Mutations in a minibinder against a DUF1878 family protein

The target is a DUF1878 family protein from Bacillaceae.

Target sequence: MNEFEKRLDKLEYHQQLILRMIGDTEMQLYYLIIDKNLSRKETEELLNLCDNLNKEIEKQKAEGYVTFNPLLIELKSKLIPSITPGELIQACLKQGVYISLMKELQKSL

Starting binder sequence: DKNEKKKKLFEALEKIFKEIKEILKELAEGGLSPEEEEKLAKRLDEAFTEYHTNLVKLASDLISGDGGDDDDDDELSRLYEQFQEILEQ

Predicted complex (target, then binder):
């Protein structure tokens, strides 16, 4: 795929995100994706990371854990440099995704 | 007016997207001199950049919470439908 085709793909992906944001001021994760110019592939990698950590924190809570600093360290190590952990946590909580993870990680900031 | 700002942003996005599609079509059809291809490629790069700039402004306005009125949502839905019709062409 040439460079212009990649840019068109990203543009069309962002169009899909903006359409989901119409009428819903709480879609801050979609805004973050657009603002940081993430591609579909970069977004999928980000969401997979969050999903995996969210499943792990639910498992650790069931095992009796009450602090989750290793998960925050993993997030920081794998997160795209243009996005701070605080931005991601706030966007996810506002949009209502990965709530179990983000509520706990918010406490560790 | 905030609805007027959003309408202008949608209109700008429509115009820029149509320009992007036209330039891509011209480049794909071929038959251009190297100078013509270079001019179109530069124009295309500028259009992609301008599109993203306007899209971020629109997205920022959508999450700011400035238009929770039902009438505002209906107008945005109409603008969205007009925008989608252009994109599908």

Nothing here was measured: all structures and effects on binding are computed predictions.

1. Y51->K/L62->V gives weaker predicted binding than the starting binder, which remains the current lead. Both positions lie in binder helix 2, where Y51 touches target L11 and hydrogen-bonds to Q15, and L62 rests against target I18, M21 and I22. The mutant has no reliable placement on the target. A charge beside L11 or a shorter side chain at the hydrophobic patch could be responsible, but the pair does not separate them.

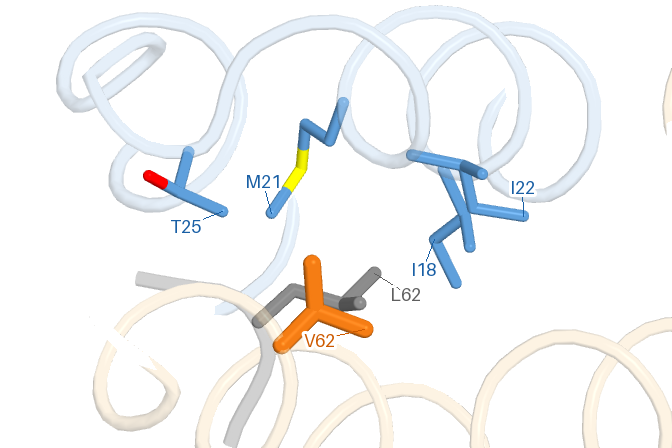
Binder L62->V near target I18, M21, I22 and T25, with the old side chain in gray, the new one in orange and target residues in blue. The close-ups each come from a single predicted structure, whose polar contacts are dashed; the text goes by what most predictions agree on, which may be fewer bonds.

2. Y51->S/I63->L comes out far ahead in the prediction and becomes the current lead. In binder helix 2, S51 keeps target L11 but gives up Q15. Where I63 reached only target Y31, L63 meets M21, M27, Q28 and Y31, so leucine's shape may suit this largely nonpolar site better. Binder D73 also gains target I22, while binder L55 loses H14, I18 and I34. Neither mutation can be credited alone.

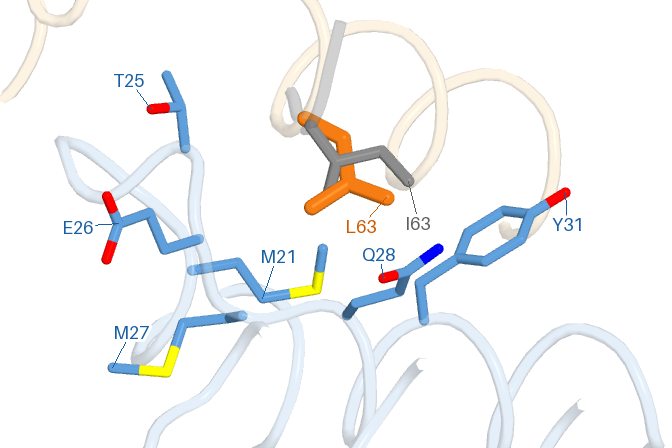
Binder I63->L among target M21, M27, Q28 and Y31.

3. With L58->F/D66->Q, the binder is much less likely to bind, by the model, and both mutations are dropped. L58 in helix 2 lies against target I18, while D66, in a loop, has no lasting target contact. No dependable complex is predicted. The ring may crowd I18, although an effect on the loop cannot be excluded.

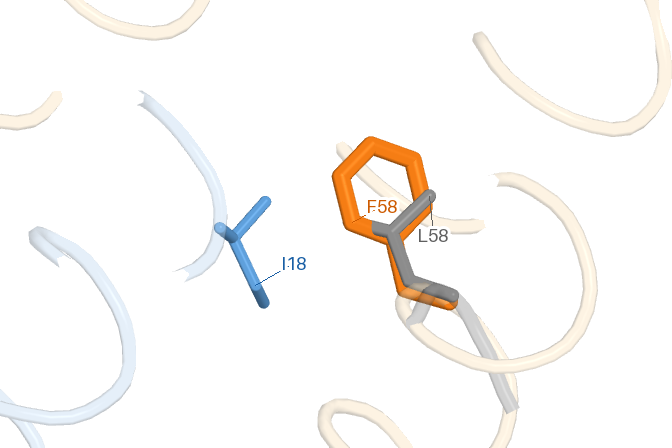
Binder L58->F beside target I18.

4. L62->I is expected to reduce affinity and is not kept. At this helix 2 position, isoleucine touches the same target residues as leucine, I18, M21 and I22, and binder L63 even adds target T25. The contacts do not explain the loss. Branching close to the backbone, shared with the valine of design 1, may suit this helix less well.

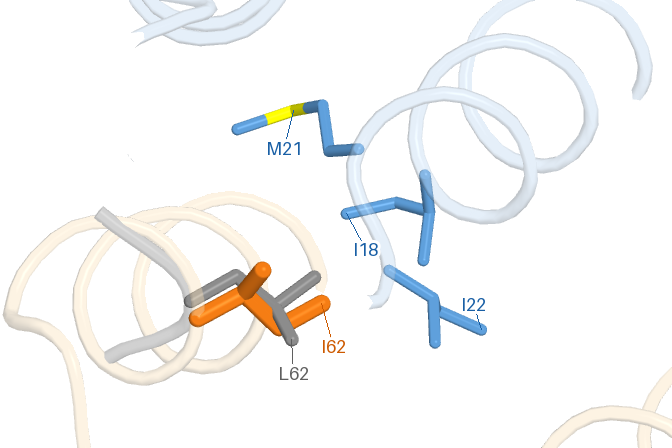
Binder L62->I with target I18, M21 and I22.

5. Predicted binding is much weaker for D45->E/L62->F, so the current lead stands. In binder helix 2, D45 forms a salt bridge with target R7, and L62 covers the patch around target I22. Both side chains grow, and the model no longer settles on a bound arrangement. Either a displaced charge or an oversized ring could account for this.

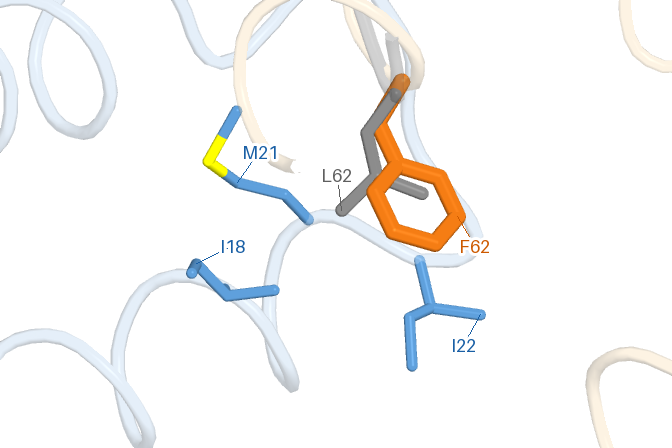
Binder L62->F with target I18, M21 and I22.

6. L24->M leaves predicted binding about the same and is not adopted. L24 in binder helix 1 touches target F4. The longer, flexible methionine also reaches E5 and L8, and binder A41 picks up F4. Extra contact at this end of the target helix brings no evident benefit.

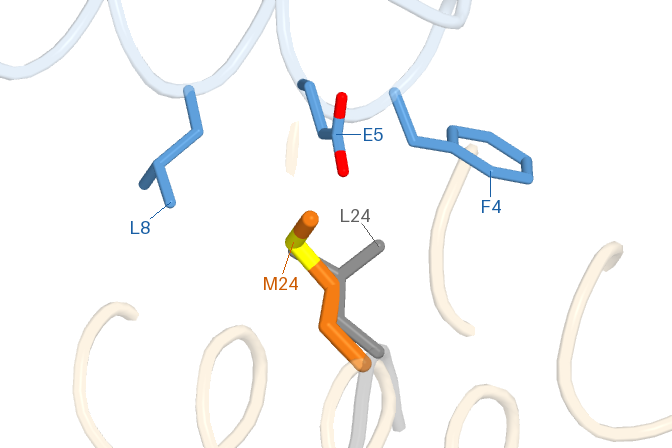
Binder L24->M near target F4, E5 and L8.

7. D73->M is expected to enhance affinity, and this design becomes the current lead. Position 73 in binder helix 3 touches target I22 before and after, but a nonpolar side chain is probably a better partner for isoleucine than a carboxylate. Other contacts shift too: binder T49 gains a hydrogen bond to target R7, and binder L55 gains Q15 and I18. Binder F17, L24 and L62 lose target L11, F4 and I18, respectively.

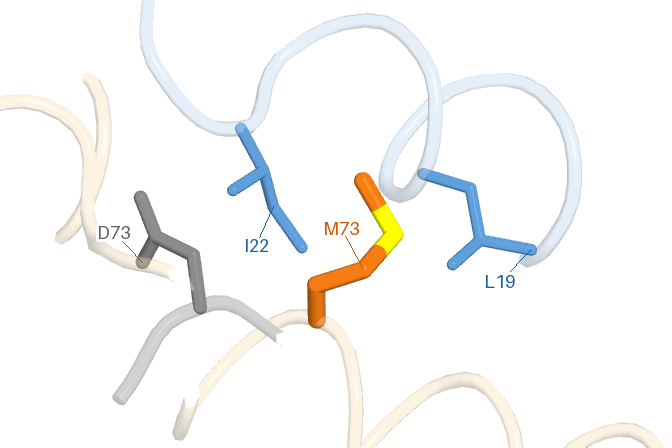
Binder D73->M near target L19 and I22, with the old binder superimposed on the new pose.

8. F17->Y/L55->A comes out roughly level in the prediction and is not carried forward. Y17 in binder helix 1 keeps the contact with target Q15 and adds a hydrogen bond to it. In helix 2, L55 lay against target Q15 and I18, whereas alanine only grazes I18 and I34. Binder F48, T49 and A59 lose their links to target F4, R7 and I18, respectively. A gain may offset a loss, or both mutations may matter little.

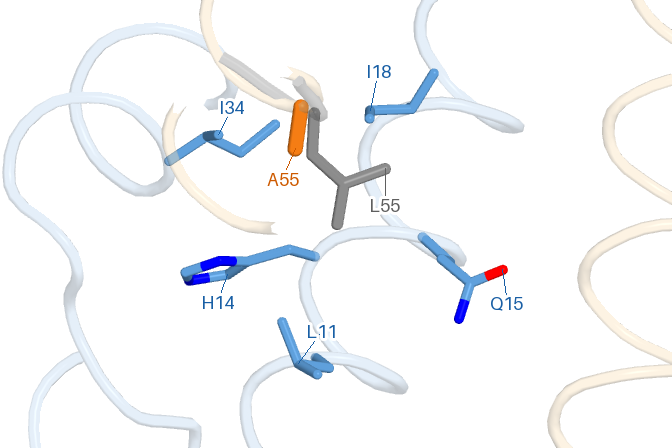
Binder L55->A near target L11, H14, Q15, I18 and I34.

9. F17->T makes no clear difference to expected affinity, and the current lead is unchanged. The small threonine in binder helix 1 gives up the ring's contact with target Q15, while binder I86 gains target L8. An aromatic side chain appears dispensable here.

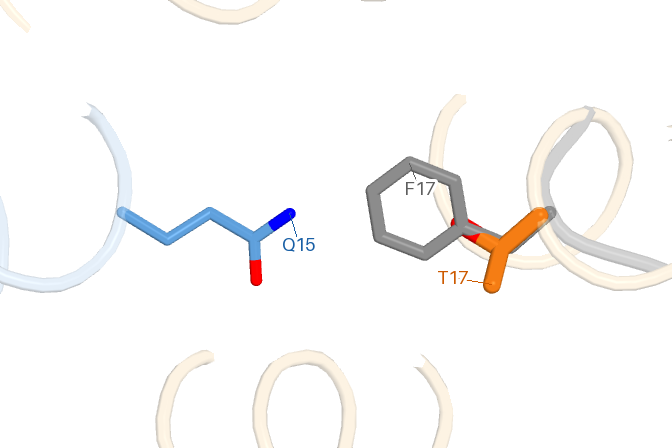
Binder F17->T beside target Q15.

10. M73->S falls far behind in the prediction and is discarded. Serine in binder helix 3 only brushes target I22, which methionine covered. Design 7's shifts partly reverse: the contacts lost there return, while binder T49 loses target R7 and binder L55 and A59 lose I18. Removing the original charge is apparently not enough, and the position seems to need nonpolar bulk.

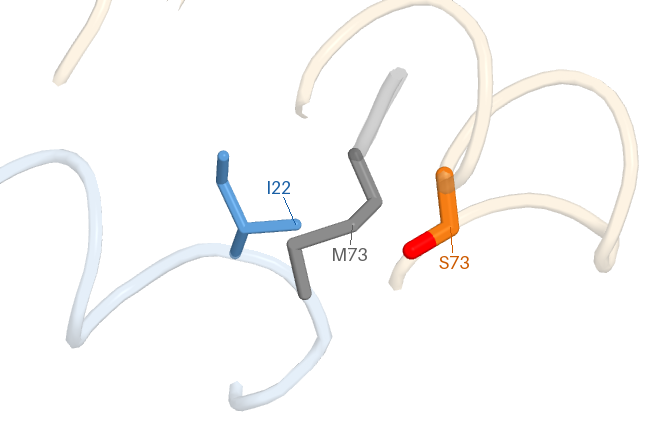
Binder M73->S beside target I22.

11. With Y80->K/F83->M, the binder is about as likely to bind, by the model, and neither mutation is retained. In binder helix 3, Y80 hydrogen-bonds to target E12 and Q16 and lies along Q15 and L19, whereas lysine only skims the last two. M83 keeps target L8, L11 and E12 but loses Q15, and binder Q84 and L87 let go of E12. New contacts from binder F17 and L55 to target L11, and from I86 to L8, may compensate.

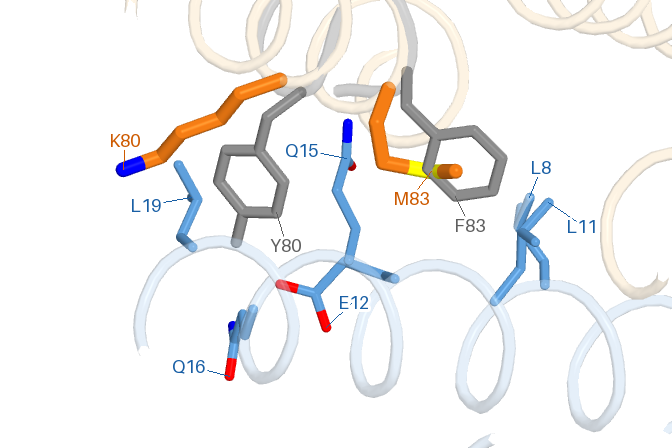
Binder Y80->K/F83->M along target L8, L11, E12, Q15, Q16 and L19.

12. A59->R is expected to reduce affinity sharply, so alanine stays. A59 in binder helix 2 nestles among target I18, M21 and Y31, and with arginine the model finds no convincing complex. A long, charged side chain probably cannot fit a hydrophobic space that suits a methyl group.

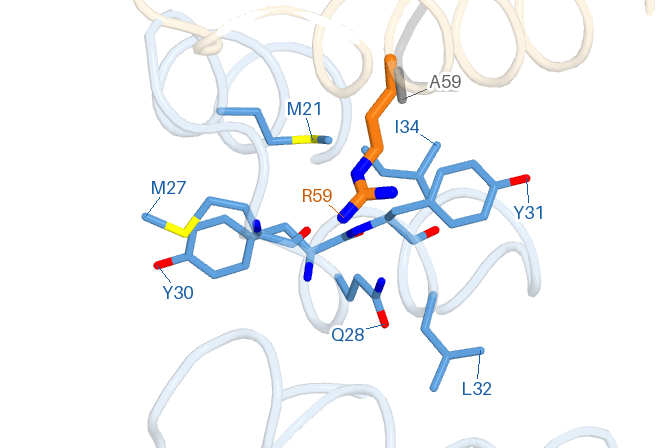
Binder A59->R near target M21, M27, Y31 and I34, with the variant superimposed on the earlier design's pose.

13. D45->P/F83->Y makes predicted binding far weaker and is set aside. Binder D45 holds target R7 through both a salt bridge and a backbone hydrogen bond, while F83 in helix 3 touches target L8, L11, E12 and Q15. The mutant's placement is uncertain. Proline removes the charge and may distort helix 2, and tyrosine may bury a hydroxyl, but their effects are not separated.

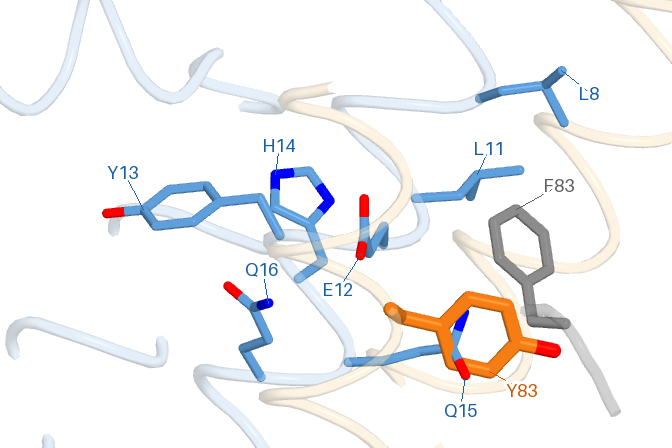
Binder F83->Y near target L8, L11, E12 and Q15, with the variant superimposed on the earlier design's pose.

14. M73->I comes out behind the current lead in the prediction and is not kept. Isoleucine still touches target I22, but its helix 3 neighbors L76 and Y80 lose target I22 and L19, respectively. The penalty is smaller than for serine, suggesting that nonpolar character helps and that methionine's reach and flexibility help further.

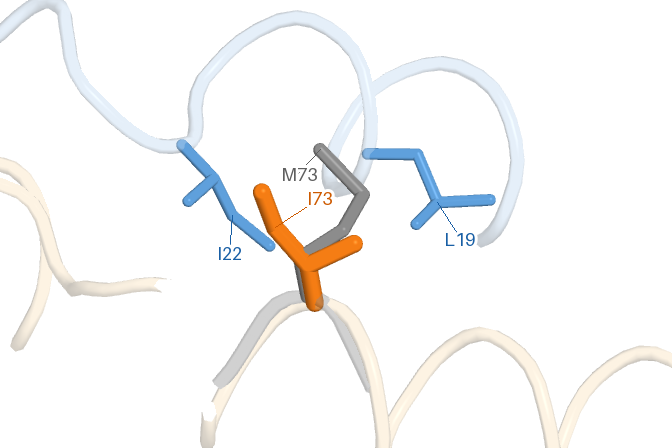
Binder M73->I near target L19 and I22.

15. D45->E alone leaves the binder much less likely to bind, by the model, and aspartate is retained. Glutamate preserves the charge that pairs with target R7, yet no well-defined complex emerges. The salt bridge from helix 2 may depend on side-chain length. This mutation could by itself explain design 5, which therefore says little about F62.

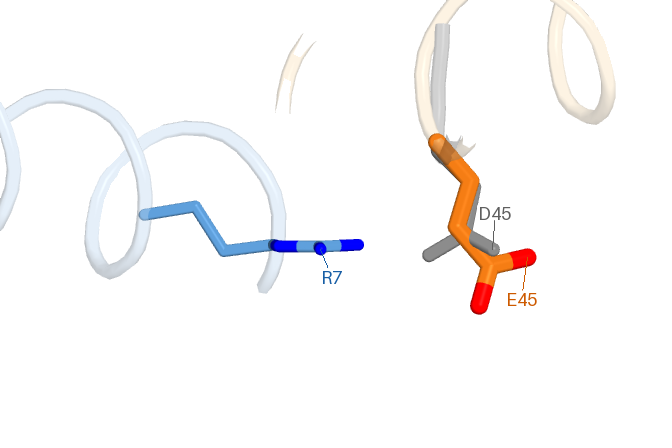
Binder D45->E beside target R7, with the variant superimposed on the earlier design's pose.

16. Predicted binding drops steeply with L44->A, which is not carried forward. Alanine in binder helix 2 still touches target F4, binder L24 and L27 join it there, and binder F17 gains L11. However, binder T49, L55 and A59 lose target R7, Q15 and I18, respectively. Leucine's bulk may be needed to seat helix 2 along the target.

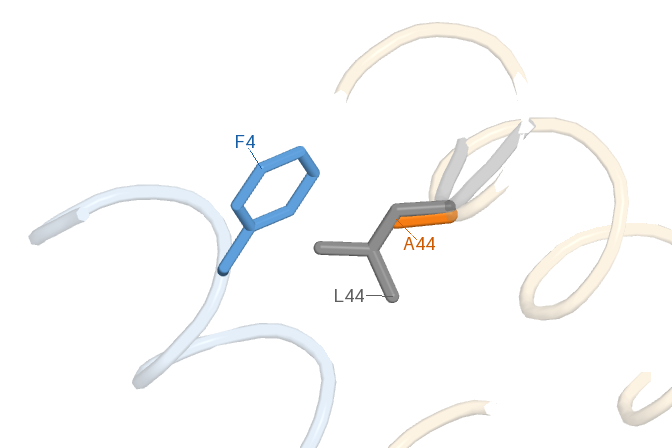
Binder L44->A beside target F4.

17. F17->L/H52->A is expected to reduce affinity greatly, and the current lead holds. F17 in binder helix 1 touches target Q15, while H52 in helix 2 hydrogen-bonds to the backbone of target I34 and rests against N37. The model cannot place the mutant reliably. Because position 17 tolerates threonine, losing the histidine is the likelier cause, though it is not tested alone.

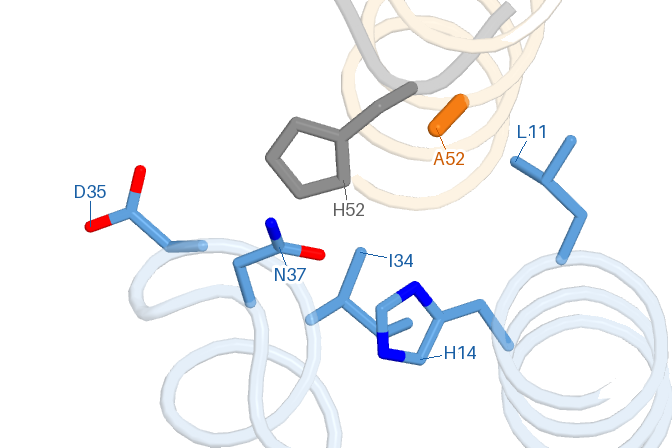
Binder H52->A near target H14, I34, D35 and N37, with the variant superimposed on the earlier design's pose.

18. L63->R gives weaker predicted binding, so leucine remains. L63 in binder helix 2 touches target M21, T25, M27, Q28 and Y31, and arginine keeps only Q28 and Y31. A charged side chain is probably a poor match for the two methionines.

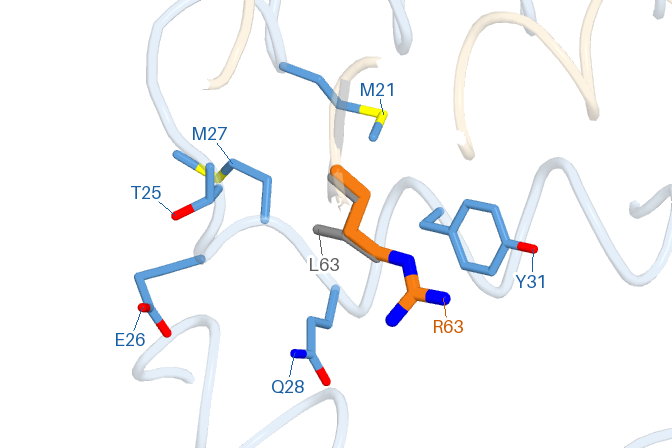
Binder L63->R among target M21, T25, M27, Q28 and Y31.

19. With E85->S, the binder is more likely to bind, by the model, and this design becomes the current lead. Position 85 in binder helix 3 has no persistent target contact with either side chain, so contacts do not explain the gain. Removing a negative charge from an acidic binder might help indirectly.

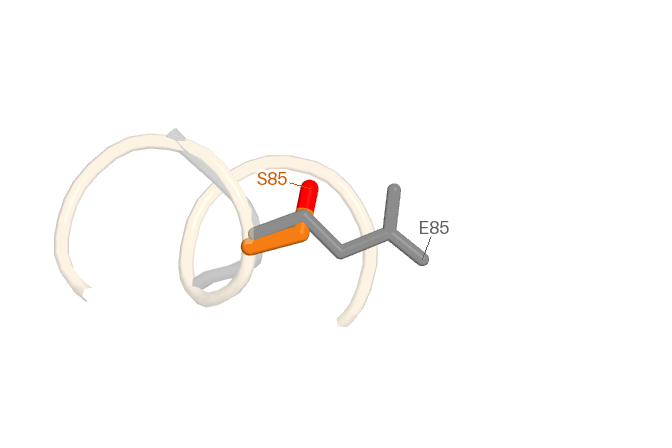
Binder E85->S, with no target residue close enough to be drawn.

Design 19 is the best overall. It carries Y51->S/I63->L/D73->M/E85->S, has a confidently modelled interface and comes out far ahead of the starting binder in the prediction.

Final binder sequence: DKNEKKKKLFEALEKIFKEIKEILKELAEGGLSPEEEEKLAKRLDEAFTESHTNLVKLASDLLSGDGGDDDDMDELSRLYEQFQSILEQ

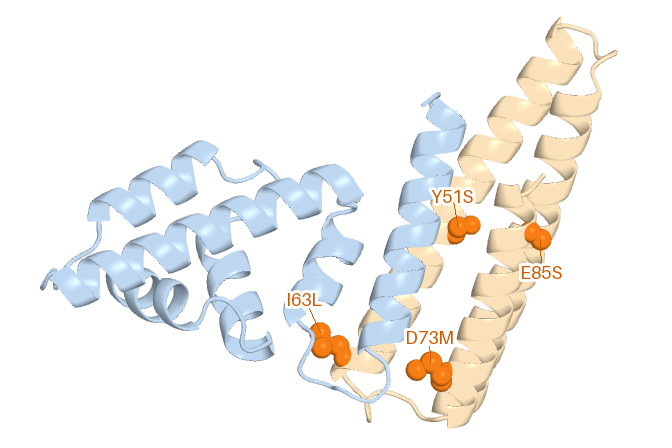
The whole final complex, with the target in pale blue, the binder in pale orange and side chains that differ from the start as orange spheres.

Against this target, the predictions favor a largely nonpolar face on binder helices 2 and 3, with a few well-placed polar groups. At one end, they favor the bulk of L44 against target F4 and the short carboxylate of D45 against R7. Binder F48, never mutated, spans target F4, R7, L8 and L11. Further along, a small S51 is accommodated, and H52 is probably worth keeping for its hydrogen bonds to the target's I34 backbone and N37.

Around target I18, M21, I22 and Y31, the predictions favor nonpolar side chains of particular shapes: a small alanine at binder position 59, leucine at 63 and a long, flexible methionine at 73. Leucine is also preferred to isoleucine at 62, although it has no steady target contact in the final complex. Binder Y80 and F83 cover the stretch from target L8 to L19 but tolerate joint replacement, and positions 17 and 24 also allow some variation. Serine is favored over glutamate at 85 for reasons that remain unclear.

The predictions argue against arginine at binder positions 59 and 63, small or charged polar residues at 73, and trimming L44 to alanine. They also disfavor lengthening D45, even with its charge preserved.